# Interface mutations in a minibinder against a Peptoniphilus MogA/MoaB protein

The starting design was a helical minibinder of 67 residues, modelled with its first two helices against a MogA/MoaB family molybdenum cofactor biosynthesis protein from Peptoniphilus. None of these binders was made or assayed; all structures and binding effects are predictions.

Target sequence: MSYTYSVLTASDRRALDGLEDLGGQKVMAVMARHGYTRLSYHVVEDDKAKIEAHLRAMVDEGANVIITTGGTGFAKRDVTPEATRAVIDKEAPGLAELMRYESYKITPHAMLSRQVCGIAKDSIIINLPGSVKAIEENLDVVLPLLSHGIDLILGAPEDHTFHGDHTTRTTEDKVST

Starting binder sequence: QRDYDDEDDAEELFEDLKDLAALLDEGYDKEVIERNARQVINFMKGVRDREMYERGLEVYEEIMARV

A model of the two together, with the target as the first chain:
């Protein structure tokens, strides 16, 4: 049985004005390549209550992973982290820290991301930035860890999952521990 | 369609254009990029910040020269 995921894009321009959701499309392409099965995909305004409602519905659907795109910056209507914090039971700060740290190596603008990762019931929620390039870069960082994280949440055996699909690229060409 | 006259909206539309330009550098489908760039610049025509619109038009023209 494959792990499942859902996608929530927070964007006024995509929800209200009909701009194509290239970011959401990228998430779905990457997750499909890693063998995840999609349960749902929604586009929502940059509104805290509406984002919360969708996140809660996706948790209730039993998605193993819930991926959000958009709404993680400093703009007034960027509220995805706040909506995520309202839904999660436990913060998973190491995942968000790793994504920002690795993204900083590509651009210092990554430090302006307010991404949150956390656990709600049996789901891991992961905030991603809105740009298509950043989405793939951030997913490459966390995907090698997600199957193990899901198994820990569910109490399932750890070694039957998609653990080896991602080529690990890190700064290990530099000596570090 | 919403009026795009908020300063934050103008900046976000400009960033969308820059992201599309970056996708050209990545070899993304040119037809998709052209379609999205035309949509974004149409929304930017309505922004109150005319300097931001002019900056956006410069990025748009760079994209269109490459698609």
């Amino acid at each position: 049985m494959s792990y499942t995921y859902s996608v929530l894009t927070a964007s006024d321009r995509r929800a209200l004005d009909g701009l194509e959701d290239l970011g959401g499309q990228k998430v779905m392409a990457v997750m499909a390549r890693h063998g995840y099965t999609r349960l749902s995909y929604h586009v929502v305004e940059d509104d805290k209550a509406k984002i919360e409602a969708h996140l809660r519905a996706m948790v209730d659907e039993g998605a193993n992973v819930i991926i959000t795109t958009g709404g993680t910056g400093f703009a007034k209507r960027d509220v995805t982290p706040e909506a995520t914090r309202a839904v999660i039971d436990k913060e998973a700060p190491g995942l968000a820290e790793l994504m920002r740290y690795e993204s900083y190596k590509i651009t210092p603008h990554a430090m302006l991301s307010r991404q949150v990762c956390g656990i709600a019931k049996d789901s891991i929620i992961i905030n991603l930035p809105g740009s298509v390039k950043a989405i793939e870069e951030n997913l490459d960082v966390v995907l090698p860890l997600l199957s193990h994280g899901i198994d820990l949440i569910l109490g399932a055996p750890e070694d039957h999952t998609f653990h080896g699909d991602h080529t690990t690229r890190t700064t290990e060409d530099k000596v570090s521990t | 369609q919403r009026d795009y006259d908020d300063e934050d909206d103008a900046e976000e539309l400009f960033e969308d254009l820059k992201d599309l330009a970056a996708l050209l550098d990545e070899g993304y489908d040119k037809e998709v990029i052209e379609r999205n760039a035309r949509q974004v610049i149409n929304f930017m025509k309505g922004v109150r910040d005319r300097e931001m619109y002019e900056r956006g038009l410069e990025v748009y023209e760079e994209i269109m020269a490459r698609v």

On binder helix 1, Leu13 rested against target Arg13, Asp16 formed a salt bridge with target Arg14, and Asp19, Leu23 and Glu26 lay along target Ser131 to Lys133. Helix 2 covered the target loop from Asp17 to Glu20 and nearby Leu22, with binder Gln39, Val40 and Phe43 gathered around target Leu19.

## Helix 2 and the edges of the site

Changing glutamate 26 to lysine and valine 32 to alanine in the binder was expected to lower affinity for the target. Lys26 only grazed target Lys133, possibly through charge repulsion, and the smaller Ala32 gave up most of the packing against target Leu22. The starting design remained the current lead.

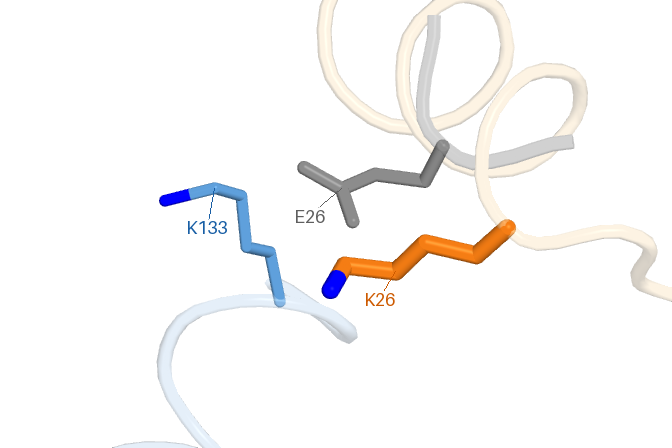
Binder glutamate 26 (gray) to lysine (orange), beside target Lys133 (blue). Throughout, dashed lines are the polar contacts of just the one model drawn; some don't hold up in repeat predictions, and the text doesn't count them.

With glutamine 1 to methionine and asparagine 36 to aspartate, the binder was predicted to grip the target far worse, and no reliable complex emerged. Gln1 had made no stable contact, whereas Asn36 had hydrogen-bonded to target Glu20 and touched target Leu22. Aspartate may have set two negative charges against each other.

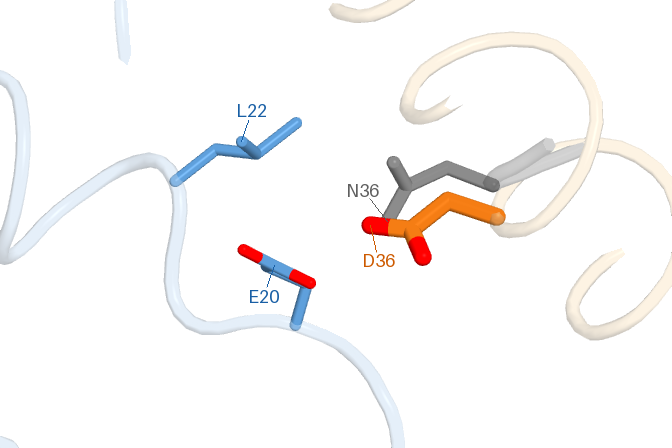
Binder asparagine 36 to aspartate, with target Glu20 and Leu22.

For a design combining asparagine 36 to aspartate, arginine 38 to lysine and arginine 55 to lysine, computed affinity was far lower than the current lead's. It too could not be placed with confidence. Neither arginine had engaged the target steadily, making the shared aspartate a suspect, although neither design isolated it.

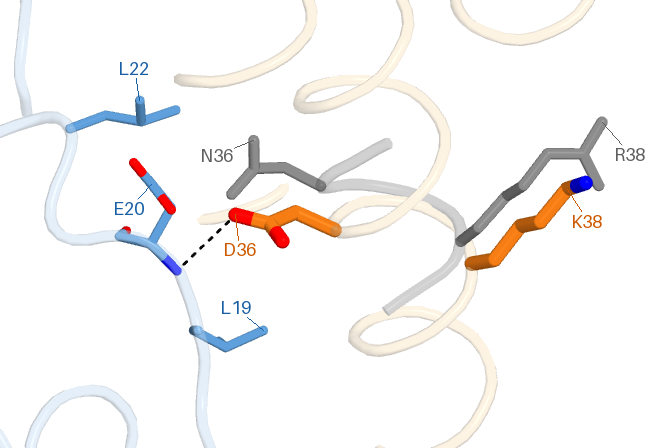
Binder asparagine 36 to aspartate and arginine 38 to lysine, with target Leu19, Glu20 and Leu22.

## The surface around target Leu19 and Leu22

Mutating aspartate 3 to lysine, leucine 13 to phenylalanine and leucine 23 to methionine was expected to raise affinity. On helix 1, Phe13 kept target Arg13 and added Leu19, while Met23 kept target Val132 and added Leu22. Position 3 still had no regular partner. Wider coverage of the two target leucines plausibly helped, and all three mutations were carried forward.

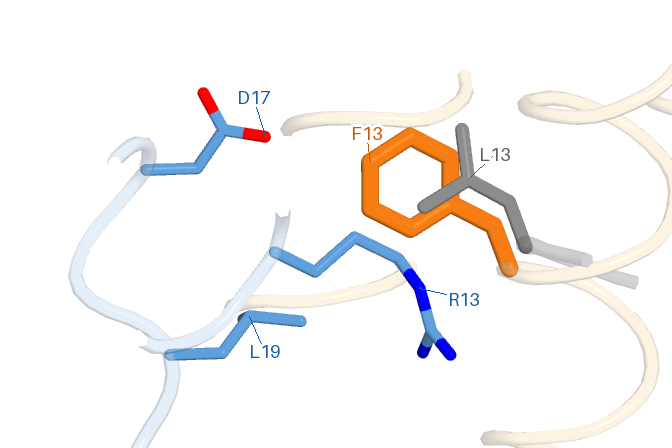
Binder leucine 13 to phenylalanine, with target Arg13, Asp17 and Leu19.

With leucine 20 to alanine and glutamine 39 to leucine, the modelled binder gripped better and became the current lead. Position 20, on helix 1, skimmed target Leu22 before and after. Leu39 lost glutamine's hydrogen bond to the target Gly18 backbone but offered target Leu19 a nonpolar neighbour.

The binder also shifted. Its Lys3 replaced Arg2 in a salt bridge with target Asp17, its Tyr4 met target Arg13, and its Glu26 paired with target Lys26, while its Phe13 and Tyr28 left target Leu19 and Lys26, respectively. The gain may have reflected this wider rearrangement.

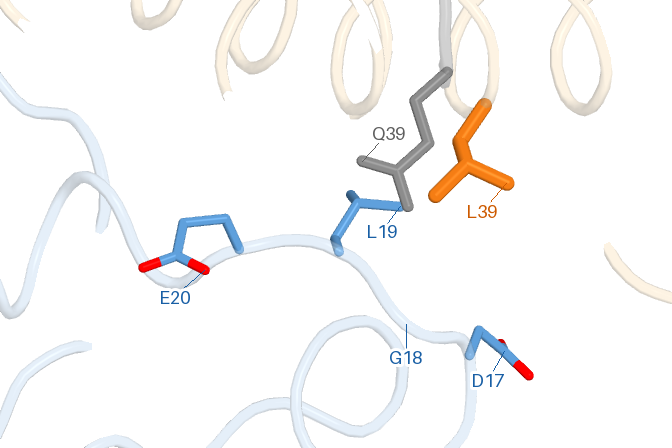
Binder glutamine 39 to leucine, with target Asp17, Gly18, Leu19 and Glu20.

For asparagine 36 to aspartate alone, predicted affinity was higher than the current lead's, and the mutation was kept. Asp36 retained packing and a backbone hydrogen bond with target Glu20 but lost contact with target Leu19. Asn36 had bonded to the Glu20 side chain in the starting design, and by now bonded to its backbone. A backbone NH can donate to a carboxylate, which may explain the contrast with the earlier aspartate designs.

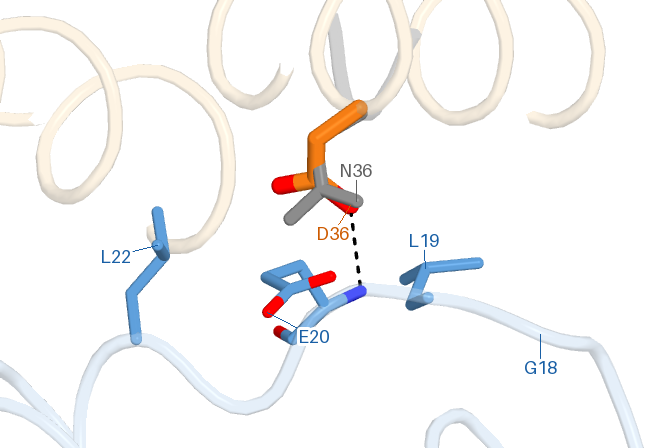
Binder asparagine 36 to aspartate, with target Gly18, Leu19, Glu20 and Leu22.

Changing arginine 38 to lysine and phenylalanine 43 to methionine in helix 2 was expected to leave affinity intact. Position 38 stayed out of the interface, and methionine, also hydrophobic, covered target Asp17 and Leu19 as the ring had. Neither mutation was adopted.

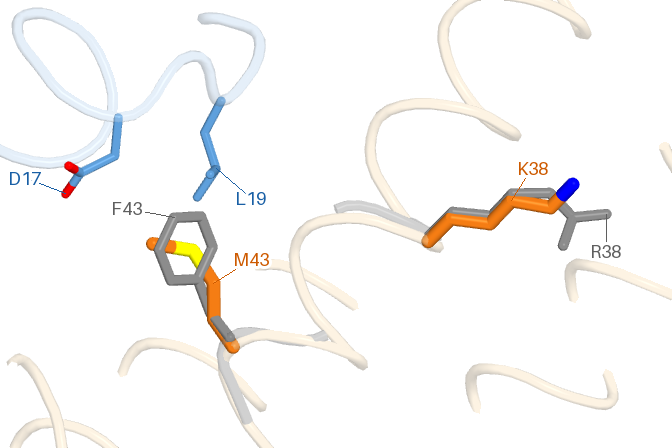
Binder phenylalanine 43 to methionine and arginine 38 to lysine, with target Asp17 and Leu19.

## Helix 1 and the binder loops

With lysine 3 to leucine, phenylalanine 13 to tryptophan and methionine 23 to tyrosine, the predicted grip was far worse, with no dependable binding position. In the current lead, Lys3 paired with target Asp17, Phe13 touched target Arg13 and once again Leu19, and Met23 lay against target Leu22, Lys26 and Val132. The lost charge or crowding by larger rings could have been responsible.

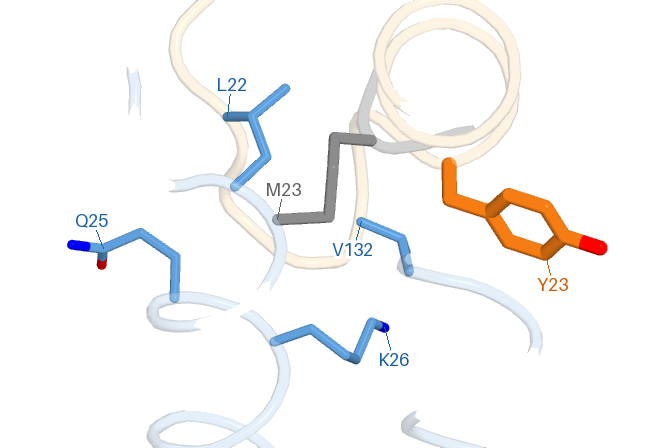
Binder methionine 23 to tyrosine, overlaid on the earlier pose, with target Leu22, Gln25, Lys26 and Val132.

The alanine 22 to glutamate design had far lower computed affinity than the current lead and no convincing bound arrangement. Binder Ala22 had only brushed target Val132. A long, charged side chain may be unwelcome near that nonpolar residue, though so light a contact hardly explained the size of the loss.

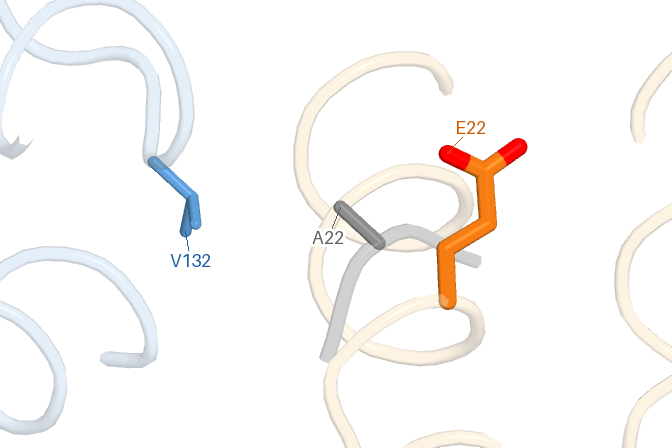
Binder alanine 22 to glutamate, overlaid on the earlier pose, with target Val132.

Mutating aspartate 6 to serine, glutamate 12 to aspartate and lysine 18 to glutamate was expected to leave affinity much as it was, and the current lead stood. Asp12, shorter but still acidic, preserved the packing and salt bridge with target Arg13. Binder positions 6 and 18 had no lasting contacts in either form.

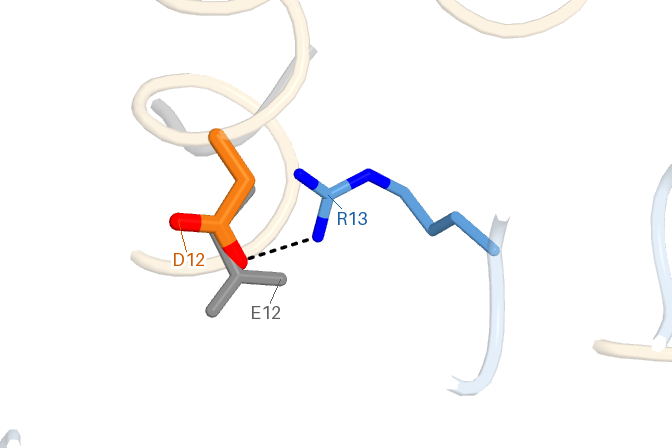
Binder glutamate 12 to aspartate, with target Arg13.

With valine 47 to serine, the binder was predicted to hold the target far more weakly. Neither residue at this loop position after helix 2 contacted the target consistently, so the interface offered no explanation. Valine may have supported the binder's own fold.

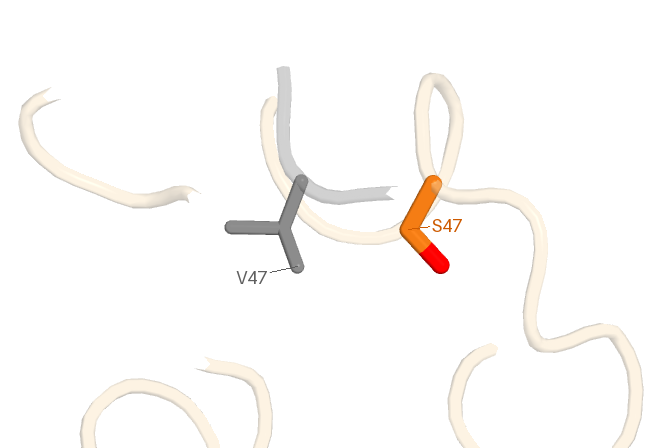
Binder valine 47 to serine, with no target residue near enough to draw.

For lysine 3 to asparagine with methionine 23 to valine, modelled affinity was far below the current lead's, and the binder's placement was uncertain. Neutral asparagine could not keep the salt bridge to target Asp17, and short, branched valine probably could not span target Leu22, Lys26 and Val132. The two effects were not separated.

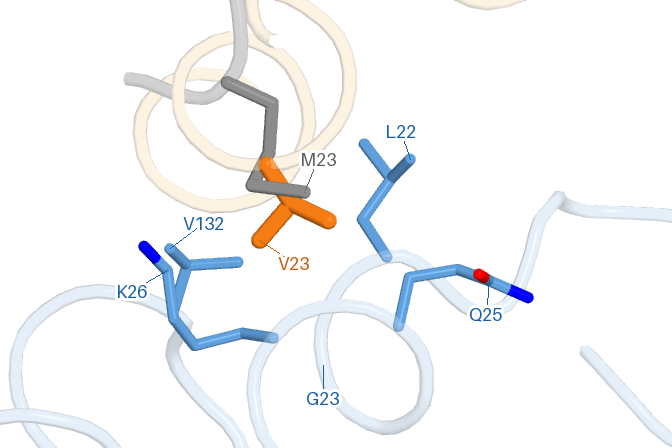
Binder methionine 23 to valine, overlaid on the earlier pose, with target Leu22, Gly23, Gln25, Lys26 and Val132.

## Around the target loop from Asp17 to Glu20

Changing aspartate 6 to serine, alanine 22 to glutamate and valine 32 to isoleucine was expected to lower affinity sharply. Ile32 met target Glu20 as valine had, Ser6 grazed target Arg13, and Glu22 made no stable contact. The binder shifted, gaining contacts with target Arg14 and Val132, but its Glu12 and Asp16 both lost their salt bridges to target Arg13. Glu22, already damaging alone, was a likely contributor.

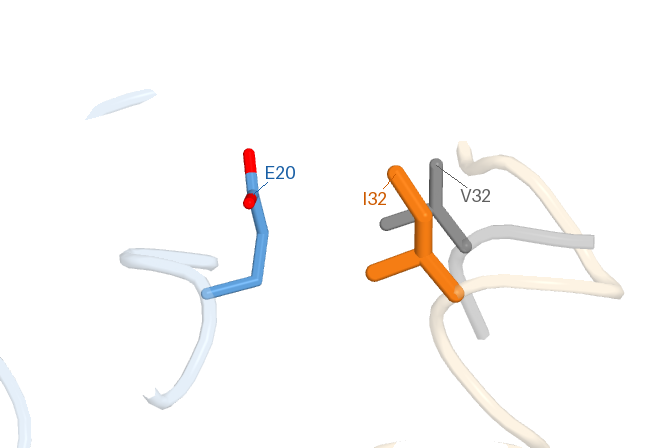
Binder valine 32 to isoleucine, with target Glu20.

With tyrosine 4 to proline, alanine 22 to threonine and valine 32 to tryptophan, the computed grip was far worse. Thr22 settled against target Val132, and Trp32 added a hydrogen bond to target Glu20 and packing with target Leu22 and Gln25. However, Pro4 lost tyrosine's contacts with target Arg13 and Asp17, including a hydrogen bond, and binder Leu39 left target Gly18. These losses may have outweighed the additions.

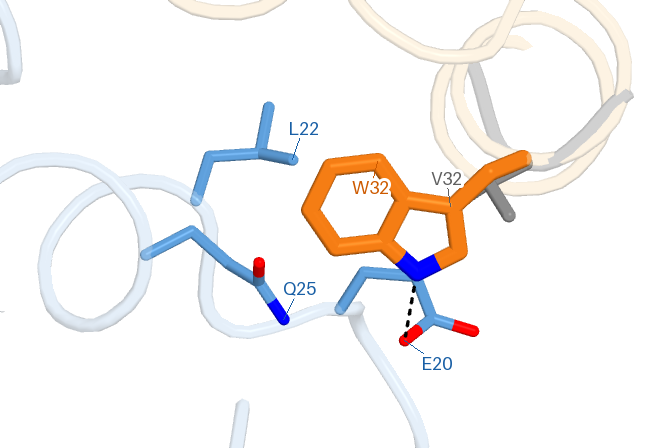
Binder valine 32 to tryptophan, with target Glu20, Leu22 and Gln25.

The aspartate 36 to histidine design had lower predicted affinity than the current lead. Histidine kept the backbone hydrogen bond to target Glu20 and additionally touched target Leu19 and Leu22, so the contacts did not account for the decline. A compact carboxylate may simply fit this backbone better.

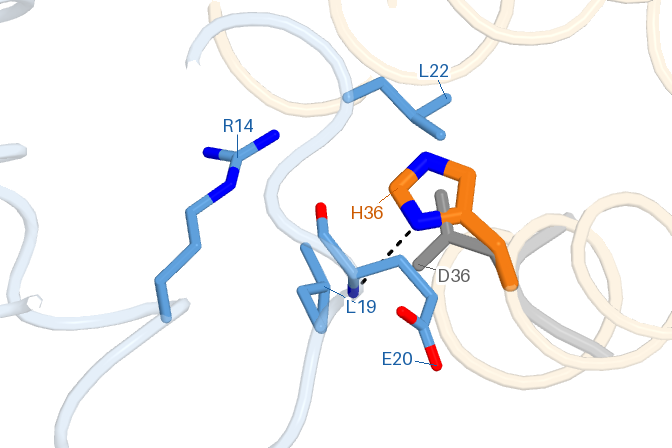
Binder aspartate 36 to histidine, with target Arg14, Leu19, Glu20 and Leu22.

Mutating glutamate 12 to aspartate, phenylalanine 43 to methionine and lysine 45 to glutamate was expected to preserve affinity. Asp12 still paired with target Arg13, Met43 still covered target Asp17 and Leu19, and position 45 on helix 2 remained uninvolved. Binder Leu39 lost target Gly18 without evident cost. The design was not carried forward.

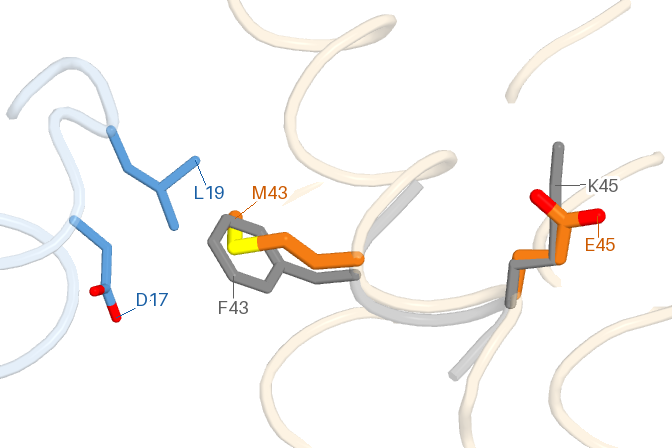
Binder phenylalanine 43 to methionine and lysine 45 to glutamate, with target Asp17 and Leu19.

With phenylalanine 43 to methionine and aspartate 49 to isoleucine, the modelled binder gripped about the same, and the current lead was retained. Here Met43 touched target Asp17 but not Leu19, and binder Tyr4 lost target Arg13. Loop position 49 had no steady partner before or after.

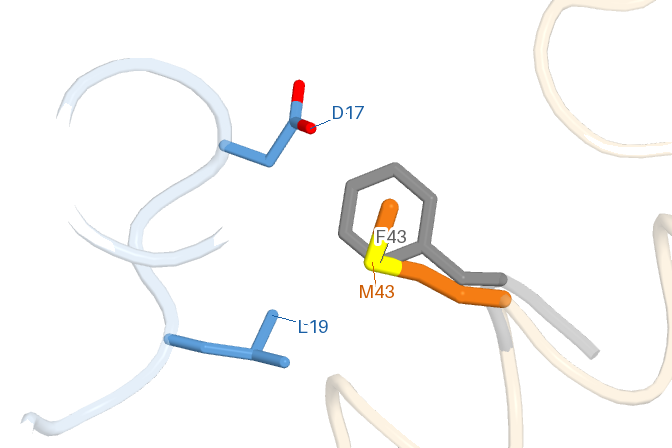
Binder phenylalanine 43 to methionine, with target Asp17 and Leu19.

## The interface as a whole

The best design carried aspartate 3 to lysine, leucine 13 to phenylalanine, leucine 20 to alanine, leucine 23 to methionine, asparagine 36 to aspartate and glutamine 39 to leucine. It was predicted to bind far better than the starting design, with a confidently modelled interface.

Final binder sequence: QRKYDDEDDAEEFFEDLKDAAAMLDEGYDKEVIERDARLVINFMKGVRDREMYERGLEVYEEIMARV

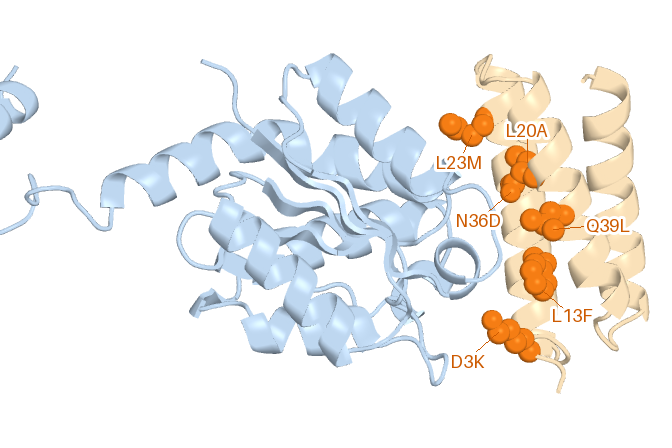
The final complex, with the target pale blue, the binder pale orange and the side chains changed from the start as orange spheres.

The predictions favored nonpolar cover for target Leu19, supplied by binder Phe13, Leu39, Val40 and either phenylalanine or methionine at 43. Target Leu22 was covered by binder Tyr28, Ile33 and a flexible Met23 that also reached target Val132. Complementary charges surrounded this centre: an acid at binder position 12 for target Arg13, Asp16 for target Arg13 and Arg14, Lys3 for target Asp17, and Glu26 for target Lys26. Binder Tyr4 hydrogen-bonded to target Asp17, and aspartate was favored at 36 once that position engaged the target Glu20 backbone.

The predictions disfavored glutamate at binder position 22, histidine at 36 and serine at 47, each tried alone. They also disfavored combinations that replaced Lys3 and Met23 together, or that included proline at 4 and tryptophan at 32. Extra contacts did not reliably raise predicted affinity, and a mutation found in poorly ranked designs could still help after the binder had shifted.